The starting design was a nanobody of 113 residues, modelled against a HEPN domain-containing protein from Desulfobacterales.

Target sequence: MPAKDKHLDIIDRNYKTLIHLSNPEPSDYTEWCIIIIYYMAFHYIQAYLDVNINEHPSSHAVLQNKIKNITQLKPLYGKYRQLEDDSRKARYEGQGFTIYSIRSDNLKNFQEIQNMIFTLLNIQDRQKYDLYKLFPLKRHS

Starting nanobody: EVQLVESGGGVVQPGGSLRLSCVASRITLSDNMMAWYRQTPGNQRDWLATITTDDYLLYADSVKGRFTVSRDNAKNTVYLQMNSLRPEDTALYYCRDENNNYWGQGTLVTVSS

Backbone model:
Amino acid sequence: MPAKDKHLDIIDRNYKTLIHLSNPEPSDYTEWCIIIIYYMAFHYIQAYLDVNINEHPSSHAVLQNKIKNITQLKPLYGKYRQLEDDSRKARYEGQGFTIYSIRSDNLKNFQEIQNMIFTLLNIQDRQKYDLYKLFPLKRHS
Amino acid sequence: EVQLVESGGGVVQPGGSLRLSCVASRITLSDNMMAWYRQTPGNQRDWLATITTDDYLLYADSVKGRFTVSRDNAKNTVYLQMNSLRPEDTALYYCRDENNNYWGQGTLVTVSS
Repeated sequence: MPAKDKHLDIIDRNYKTLIHLSNPEPSDYTEWCIIIIYYMAFHYIQAYLDVNINEHPSSHAVLQNKIKNITQLKPLYGKYRQLEDDSRKARYEGQGFTIYSIRSDNLKNFQEIQNMIFTLLNIQDRQKYDLYKLFPLKRHS
Repeated sequence: EVQLVESGGGVVQPGGSLRLSCVASRITLSDNMMAWYRQTPGNQRDWLATITTDDYLLYADSVKGRFTVSRDNAKNTVYLQMNSLRPEDTALYYCRDENNNYWGQGTLVTVSS
């Protein structure tokens, strides 16, 4: 199985994990949801690197540098960095995230990465994930 | 509900230019990644150009240097400026909201002498 497809399969499994973590209440596990969202984005970038330059970096720092320096990925750099920074805070600092901030920041950044990678790789045998459905606004009307 | 309406298609000679417009209702285009695609009969839609929420521009190799995507936020409109048109650019052209997966109905461009 091509390494691209392995990465896309990992994204699918992480999506299923995210469904589980967000049910019945996404606010119960916000830190872990943030971590999973970051790793889904990480694997989208890995899929691009596999297809276009046959690389499989294991280091987050090397992958960041690739995003920054590859013309077609460069628009994603700030978005990827924000996801990674929030993932680090979720893992080590116990930082609280709200459903509102997840929707306005993390989901927006993830959606743009997903959209770009689907376009750049012409992915036609899989569907984009709509993560907004997993994080509904409940009390903000 | 949400509508994307393309316009500006027509018949043009090879080497000519056209500007396509995509006007949105019920959504704010500047909040979304917007793209242009085209389709010939019997084929799937081909991606041409994307404008991101940060106004970064990406192009398919087949149109790079000839087509330009842009956005006018005051008019809630995305444009595709097509220069140096060729007969193989003849197609139905679609605007797409990549965030919400909405498509317009398309505008026909015919390049022939």

Residues are numbered sequentially along each chain, not by an antibody scheme. All structures were computed, and every effect on binding was a judgement drawn from a predicted interface, never a measurement.

The nanobody sat against a largely helical face of the target. Its Met33 (CDR1), Leu58 (CDR2) and framework Trp47 covered target Asn115, Met116 and Thr119, while the rest of CDR2 reached target Pro75, Lys79 and Glu112. CDR3 made polar contacts with target Gln111, Asn115 and Lys128. Each variant was built on the best design so far, called the reference, and compared with it.

## Variant 1: Tyr59→Val

Tyr59, in CDR2, had no consistent contact with the target. The complex with the Tyr59→Val variant was predicted to be far weaker than the reference, and the variant could not be placed reliably. Contacts did not explain this, although the aromatic ring may have supported the nanobody's own structure.

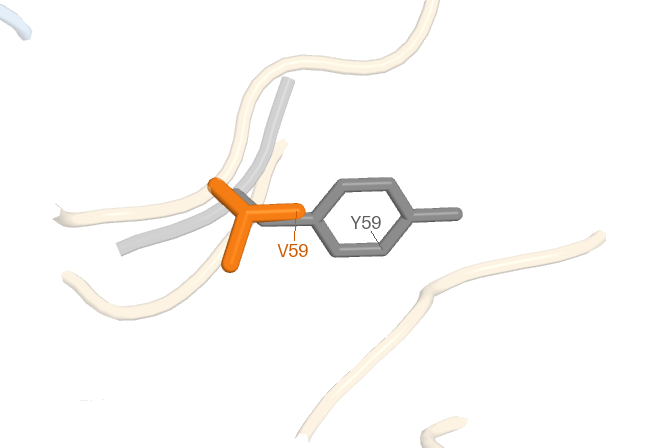
Tyr59→Val, with the old side chain in gray and the new in orange; target residues, blue in these close-ups, are too distant to appear here. Throughout, dashed lines are the polar contacts of just the one model drawn; the discussion ignores those that don't recur across predictions.

## Variant 2: Tyr56→Phe/Asn99→Asp

Tyr56 in CDR2 rested on target Pro75, and Asn99 in CDR3 hydrogen-bonded to target Gln111 and Asn115. Predicted affinity following Tyr56→Phe/Asn99→Asp was lower, and the binding mode became uncertain. Aspartate cannot donate hydrogen bonds as an amide does, and it would bring negative charge near target Glu112. The loss of the tyrosine hydroxyl could not be assessed separately.

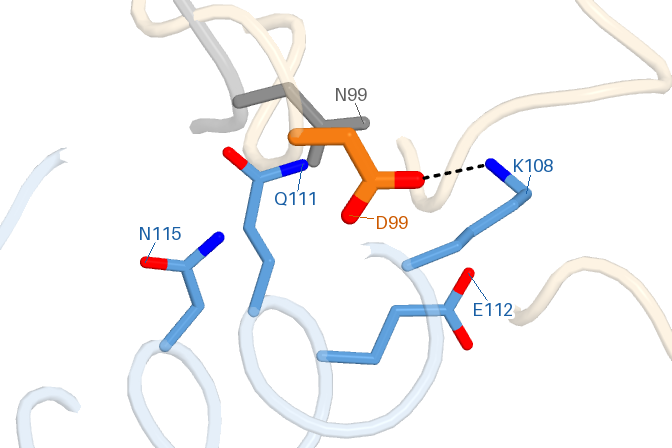
Asn99→Asp beside target Lys108, Gln111, Glu112 and Asn115.

## Variant 3: Thr52→Asn

Thr52, in CDR2, only grazed target Met116. Thr52→Asn was flagged as probably binding far more loosely than the reference, with no dependable placement on the target. So light a contact hardly accounted for this; the branched threonine may have helped to shape the loop.

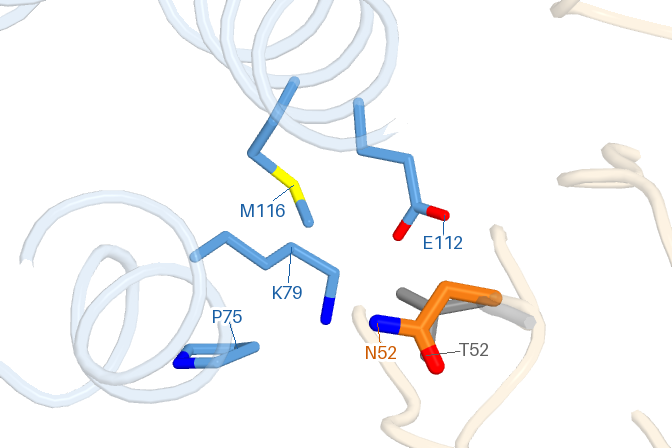
Thr52→Asn laid onto the reference pose, near target Pro75, Lys79, Glu112 and Met116.

## Variant 4: Met33→Lys

Met33 lay against target Asn115 and Met116. For Met33→Lys, binding was expected to fall sharply, and no convincing complex emerged. Lysine is similarly long and flexible, but its charge would probably be costly to bury against a methionine, even with target Glu112 nearby.

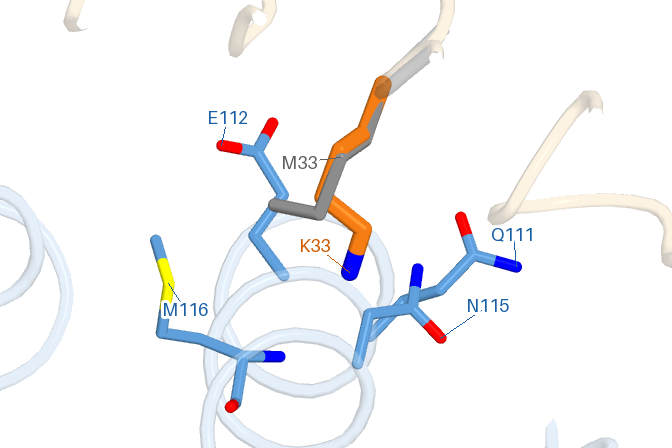
Met33→Lys laid onto the reference pose, near target Gln111, Glu112, Asn115 and Met116.

## Variant 5: Thr53→Gln/Asn101→Trp

Thr53 in CDR2 leaned on target Glu112 and hydrogen-bonded to it, while Asn101 in CDR3 brushed target Lys128. The affinity of the Thr53→Gln/Asn101→Trp variant was estimated to be far below that of the reference, and its position was unresolved. Both side chains had grown, and either might have crowded the interface.

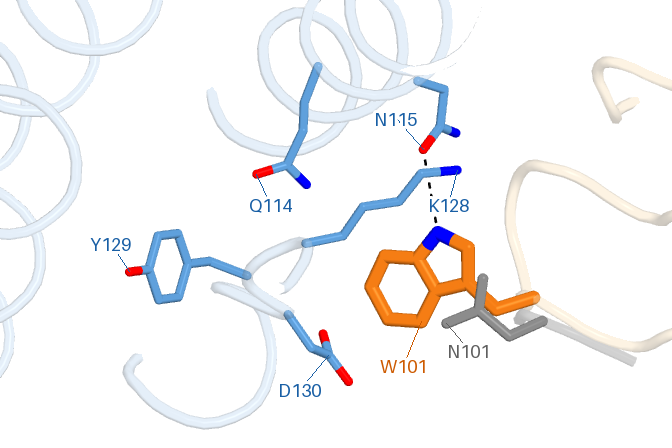
Asn101→Trp near target Gln114, Asn115, Lys128, Tyr129 and Asp130.

## Variant 6: Asn101→Gln

Asn101, at the edge of the interface, made only marginal contact with target Lys128. Introducing Asn101→Gln was predicted to raise binding, and the variant became the reference. The glutamine settled against Lys128. Its extra methylene probably supplied the necessary reach while keeping a neutral, polar tip suited to an exposed site.

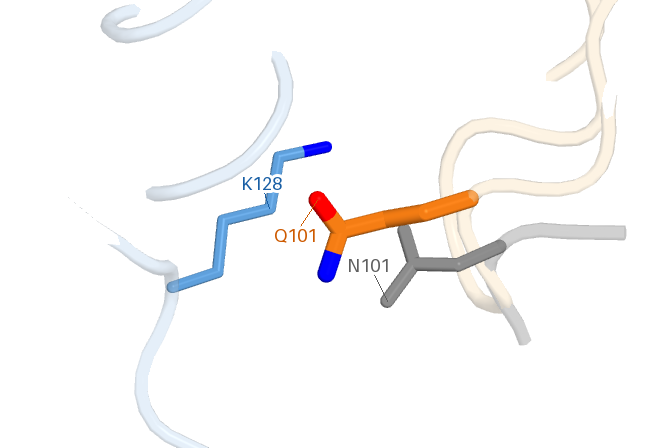
Asn101→Gln beside target Lys128.

## Variant 7: Leu58→Val

In the new reference, Leu58 touched target Pro75 and Met116. The complex with the Leu58→Val variant was predicted to be tighter, so this substitution was carried forward with Gln101. Valine kept both contacts and added target Gln72, and a backbone hydrogen bond appeared between binder Thr53 and target Glu112. The shorter hydrophobic side chain may have let CDR2 sit closer to the helices.

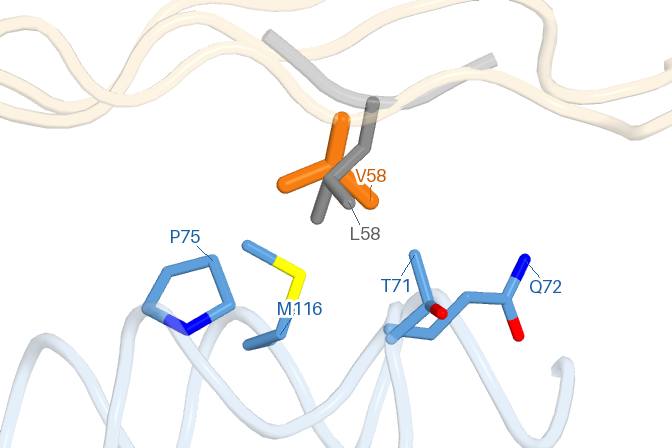
Leu58→Val among target Thr71, Gln72, Pro75 and Met116.

## Variant 8: Thr53→Asn/Asp54→Lys

Thr53 was hydrogen-bonded to target Glu112. Its neighbour Asp54 formed a salt bridge with target Lys79, while also lying near the like charge of Glu112. Computed affinity following Thr53→Asn/Asp54→Lys was much lower, and no reliable pose was found. The charge reversal would have set a lysine against Lys79, a plausible cause, although this pair alone could not separate the substitutions.

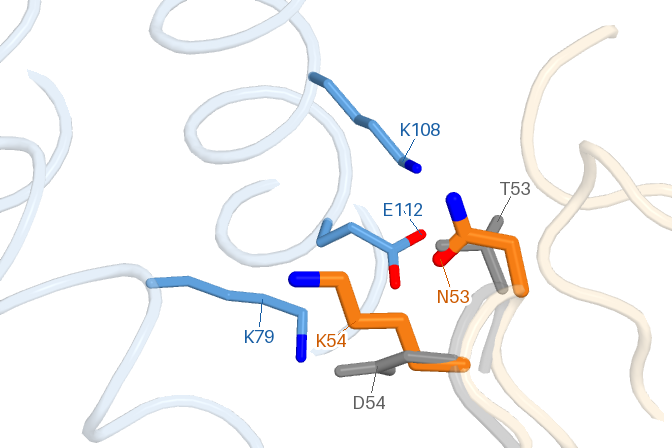
Thr53→Asn/Asp54→Lys laid onto the reference pose, near target Lys79, Lys108 and Glu112.

## Variant 9: Met33→Ile/Thr53→Gly

Met33 now spanned target Glu112, Asn115 and Met116, and Thr53 also rested on Glu112. Met33→Ile/Thr53→Gly was judged likely to bind far more weakly than the reference, and its docking was uncertain. Isoleucine lacks the reach and flexibility of methionine, while glycine removes a side chain and loosens the backbone. Either could have been responsible.

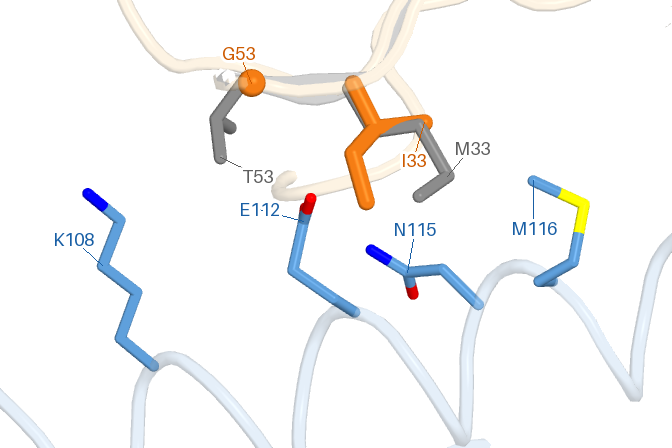
Met33→Ile/Thr53→Gly laid onto the reference pose, near target Lys108, Glu112, Asn115 and Met116.

## Variant 10: Asp54→Ser

Asp54 lay between an attraction to target Lys79 and a possible repulsion from target Glu112. For Asp54→Ser, the model expected binding to fall steeply, and it gave no trustworthy arrangement of the chains. A neutral serine would remove both interactions, so the salt bridge appeared to be worth more than the repulsion cost.

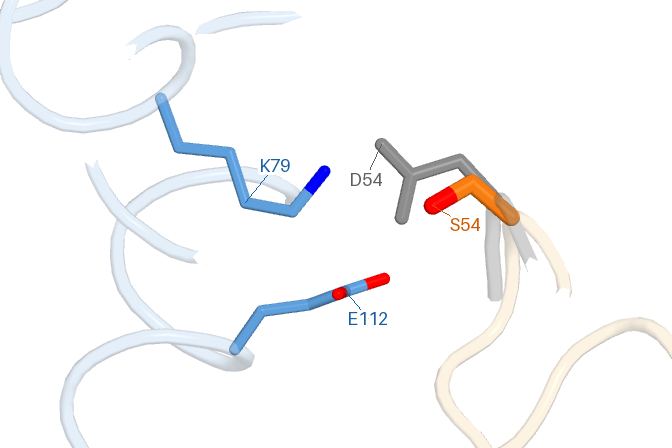
Asp54→Ser beside target Lys79 and Glu112.

## Variant 11: Glu98→Leu

Glu98, in CDR3, lay against target Asn115 and held target Lys128 through a salt bridge and a backbone hydrogen bond. The affinity of the Glu98→Leu variant was estimated to be much lower than that of the reference, with no well-defined pose. Leucine offered comparable bulk without the charge, which probably left Lys128 unpaired near binder Arg96, itself positive.

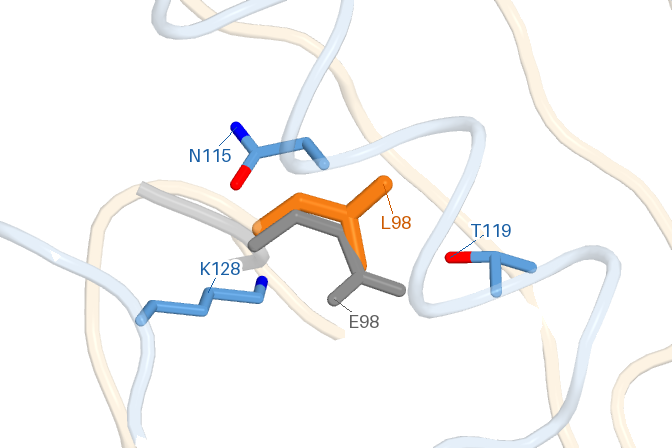
Glu98→Leu near target Asn115, Thr119 and Lys128.

## Variant 12: Asp54→Glu

The short side chain of Asp54 paired with target Lys79, close to target Glu112. Introducing Asp54→Glu was predicted to lower binding greatly. The glutamate kept the salt bridge and was no longer close to Glu112, but the backbone hydrogen bond from binder Thr53 to Glu112 was lost. Charge alone therefore seemed insufficient, and the longer side chain may have shifted the loop.

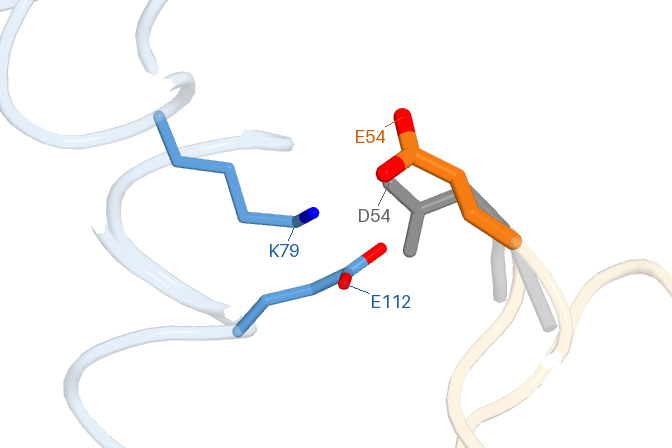
Asp54→Glu beside target Lys79 and Glu112.

## Variant 13: Tyr56→Ser/Val58→Ala

Tyr56 rested on target Pro75, and Val58 on target Gln72, Pro75 and Met116. The Tyr56→Ser/Val58→Ala variant was predicted to bind about as tightly as the reference, which was retained. Serine still met Pro75, alanine only skimmed Pro75 and Met116, and the backbone of binder Tyr59 gained a hydrogen bond to Gln72. That bond may have offset the reduced packing, and an aromatic ring at position 56 seemed dispensable in this combination.

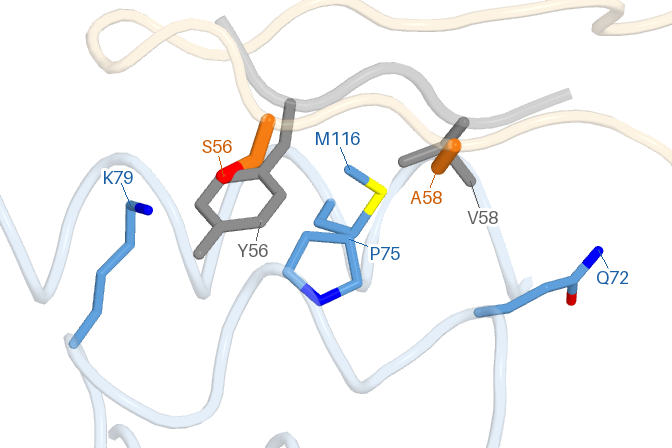
Tyr56→Ser/Val58→Ala near target Gln72, Pro75, Lys79 and Met116.

## Variant 14: Asp54→Arg/Asn99→Thr

Asp54 was paired with target Lys79, and the amide of Asn99 lay against target Gln111, with hydrogen bonds to it and Asn115. Predicted affinity following Asp54→Arg/Asn99→Thr was far lower, and the complex was poorly determined. Arginine would face a like charge, consistent with the other results at position 54. Threonine may also have disturbed the hydrogen bonds, but its share was unknown.

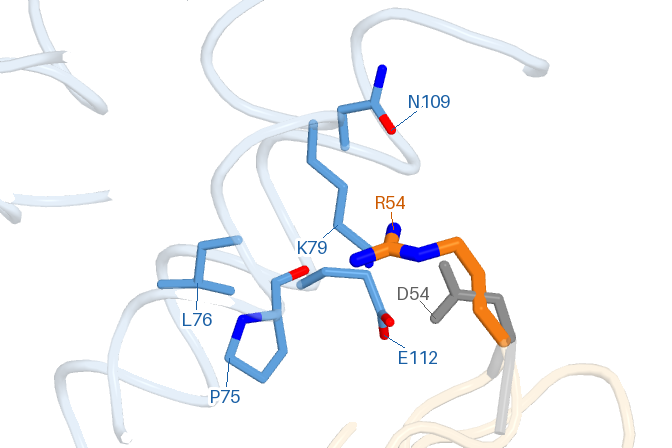
Asp54→Arg laid onto the reference pose, near target Pro75, Leu76, Lys79, Asn109 and Glu112.

## Variant 15: Tyr56→Ile

The only partner of Tyr56 was target Pro75. Tyr56→Ile was flagged as probably a looser binder than the reference. Isoleucine still touched the proline, so the contacts gave no explanation. Branching next to the backbone may have suited this part of CDR2 poorly.

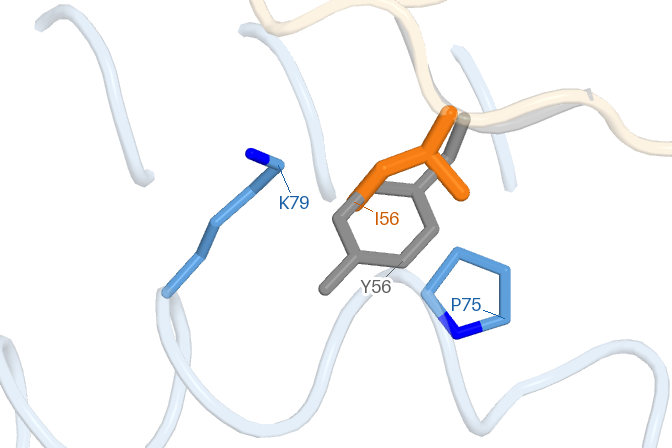
Tyr56→Ile beside target Pro75 and Lys79.

## Variant 16: Thr53→Gln/Tyr59→Arg

Thr53 engaged target Glu112 through both backbone and side chain, whereas Tyr59 just reached target Gln72. For Thr53→Gln/Tyr59→Arg, binding was expected to drop sharply, and the nanobody could not be positioned with confidence. Glutamine may have been too long for position 53, but it was never tested alone, and replacing Tyr59 had already been costly by itself.

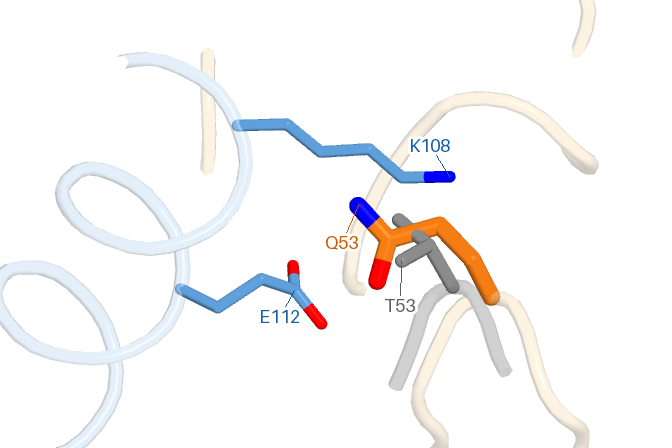
Thr53→Gln laid onto the reference pose, near target Lys108 and Glu112.

## Variant 17: Glu98→Thr

Glu98 reached past target Asn115 to pair with target Lys128. The affinity of the Glu98→Thr variant was estimated to be far lower than that of the reference, again without a credible pose. A small polar residue served no better than leucine, suggesting that the position needed a carboxylate within reach of the lysine.

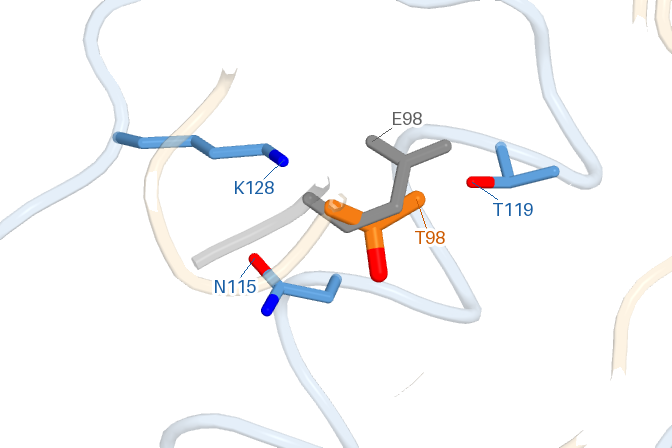
Glu98→Thr near target Asn115, Thr119 and Lys128.

## Variant 18: Thr53→Asn/Tyr56→Leu

Thr53 was hydrogen-bonded to target Glu112, and Tyr56 covered target Pro75. Introducing Thr53→Asn/Tyr56→Leu was predicted to raise binding, and the variant became the reference. Asparagine kept the packing and backbone hydrogen bond with Glu112, though not the side-chain bond, and leucine stayed on Pro75. Elsewhere, binder Trp47 gained contact with target Met116 and the Tyr59 backbone bonded to target Gln72, while Gln101 lost its packing against target Lys128.

A small reseating of the nanobody may have produced the gain, which could be credited to neither substitution alone. The tolerance of Asn53 here also pointed to Lys54 as the likelier liability in variant 8.

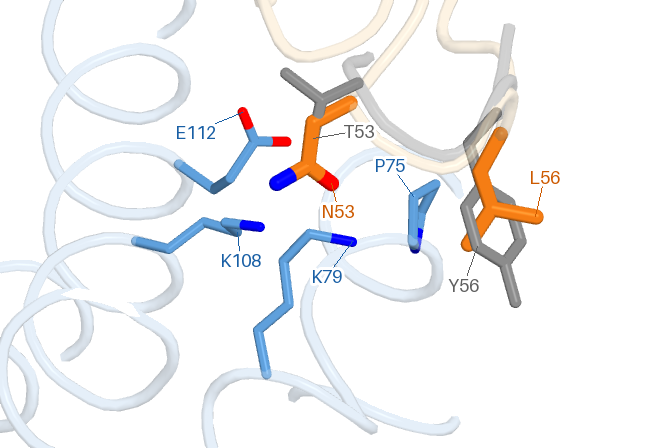
Thr53→Asn/Tyr56→Leu near target Pro75, Lys79, Lys108 and Glu112.

## The resulting design

The best design carried Thr53→Asn/Tyr56→Leu/Leu58→Val/Asn101→Gln and was predicted to bind far better than the starting nanobody.

Final sequence: EVQLVESGGGVVQPGGSLRLSCVASRITLSDNMMAWYRQTPGNQRDWLATITNDDLLVYADSVKGRFTVSRDNAKNTVYLQMNSLRPEDTALYYCRDENNQYWGQGTLVTVSS

Its interface was modelled with confidence. It also included a salt bridge from binder Asp31 to target Lys108, and contacts from binder Thr50 to target Met116 and from binder Trp47 to target Leu120.

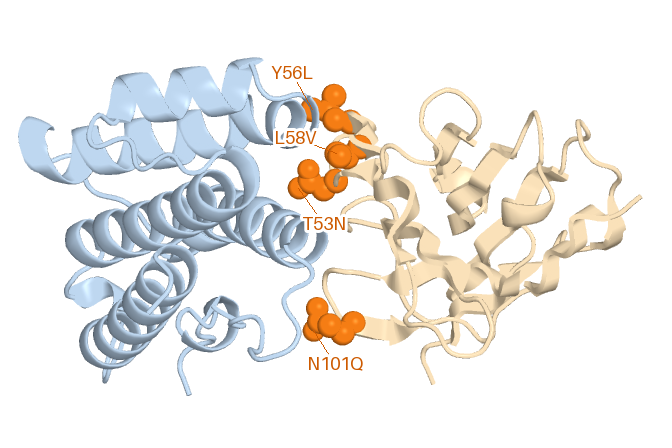
The whole final complex, with the target in pale blue, the binder in pale orange and the side chains that differ from the start as orange spheres.

## What the target wants from a binder

The predictions favored a nonpolar centre flanked by well-placed acids. Target Met116, Thr119 and Leu120 formed the centre, covered mainly by binder Met33, Trp47 and Val58. On either side, binder Asp54 paired with target Lys79 and binder Glu98 with target Lys128. Every replacement of these acids was predicted to weaken binding greatly, even glutamate at position 54, so length appeared to matter as well as charge.

Around target Gln72 and Pro75, the favored side chains were moderate in size: valine at binder position 58 and leucine at 56, the latter tested only with Asn53. Threonine or asparagine at 53 allowed the backbone to bond to target Glu112. Asn99 suited target Gln111 and Asn115, although it was only changed in pairs. Glutamine was preferred to asparagine at 101, even though its contact did not persist.

The predictions argued against a positive charge at binder position 33 or 54 and against isoleucine at 56. They also favored keeping Thr52 and Tyr59, whose replacements were costly although their side chains had little or no contact with the target.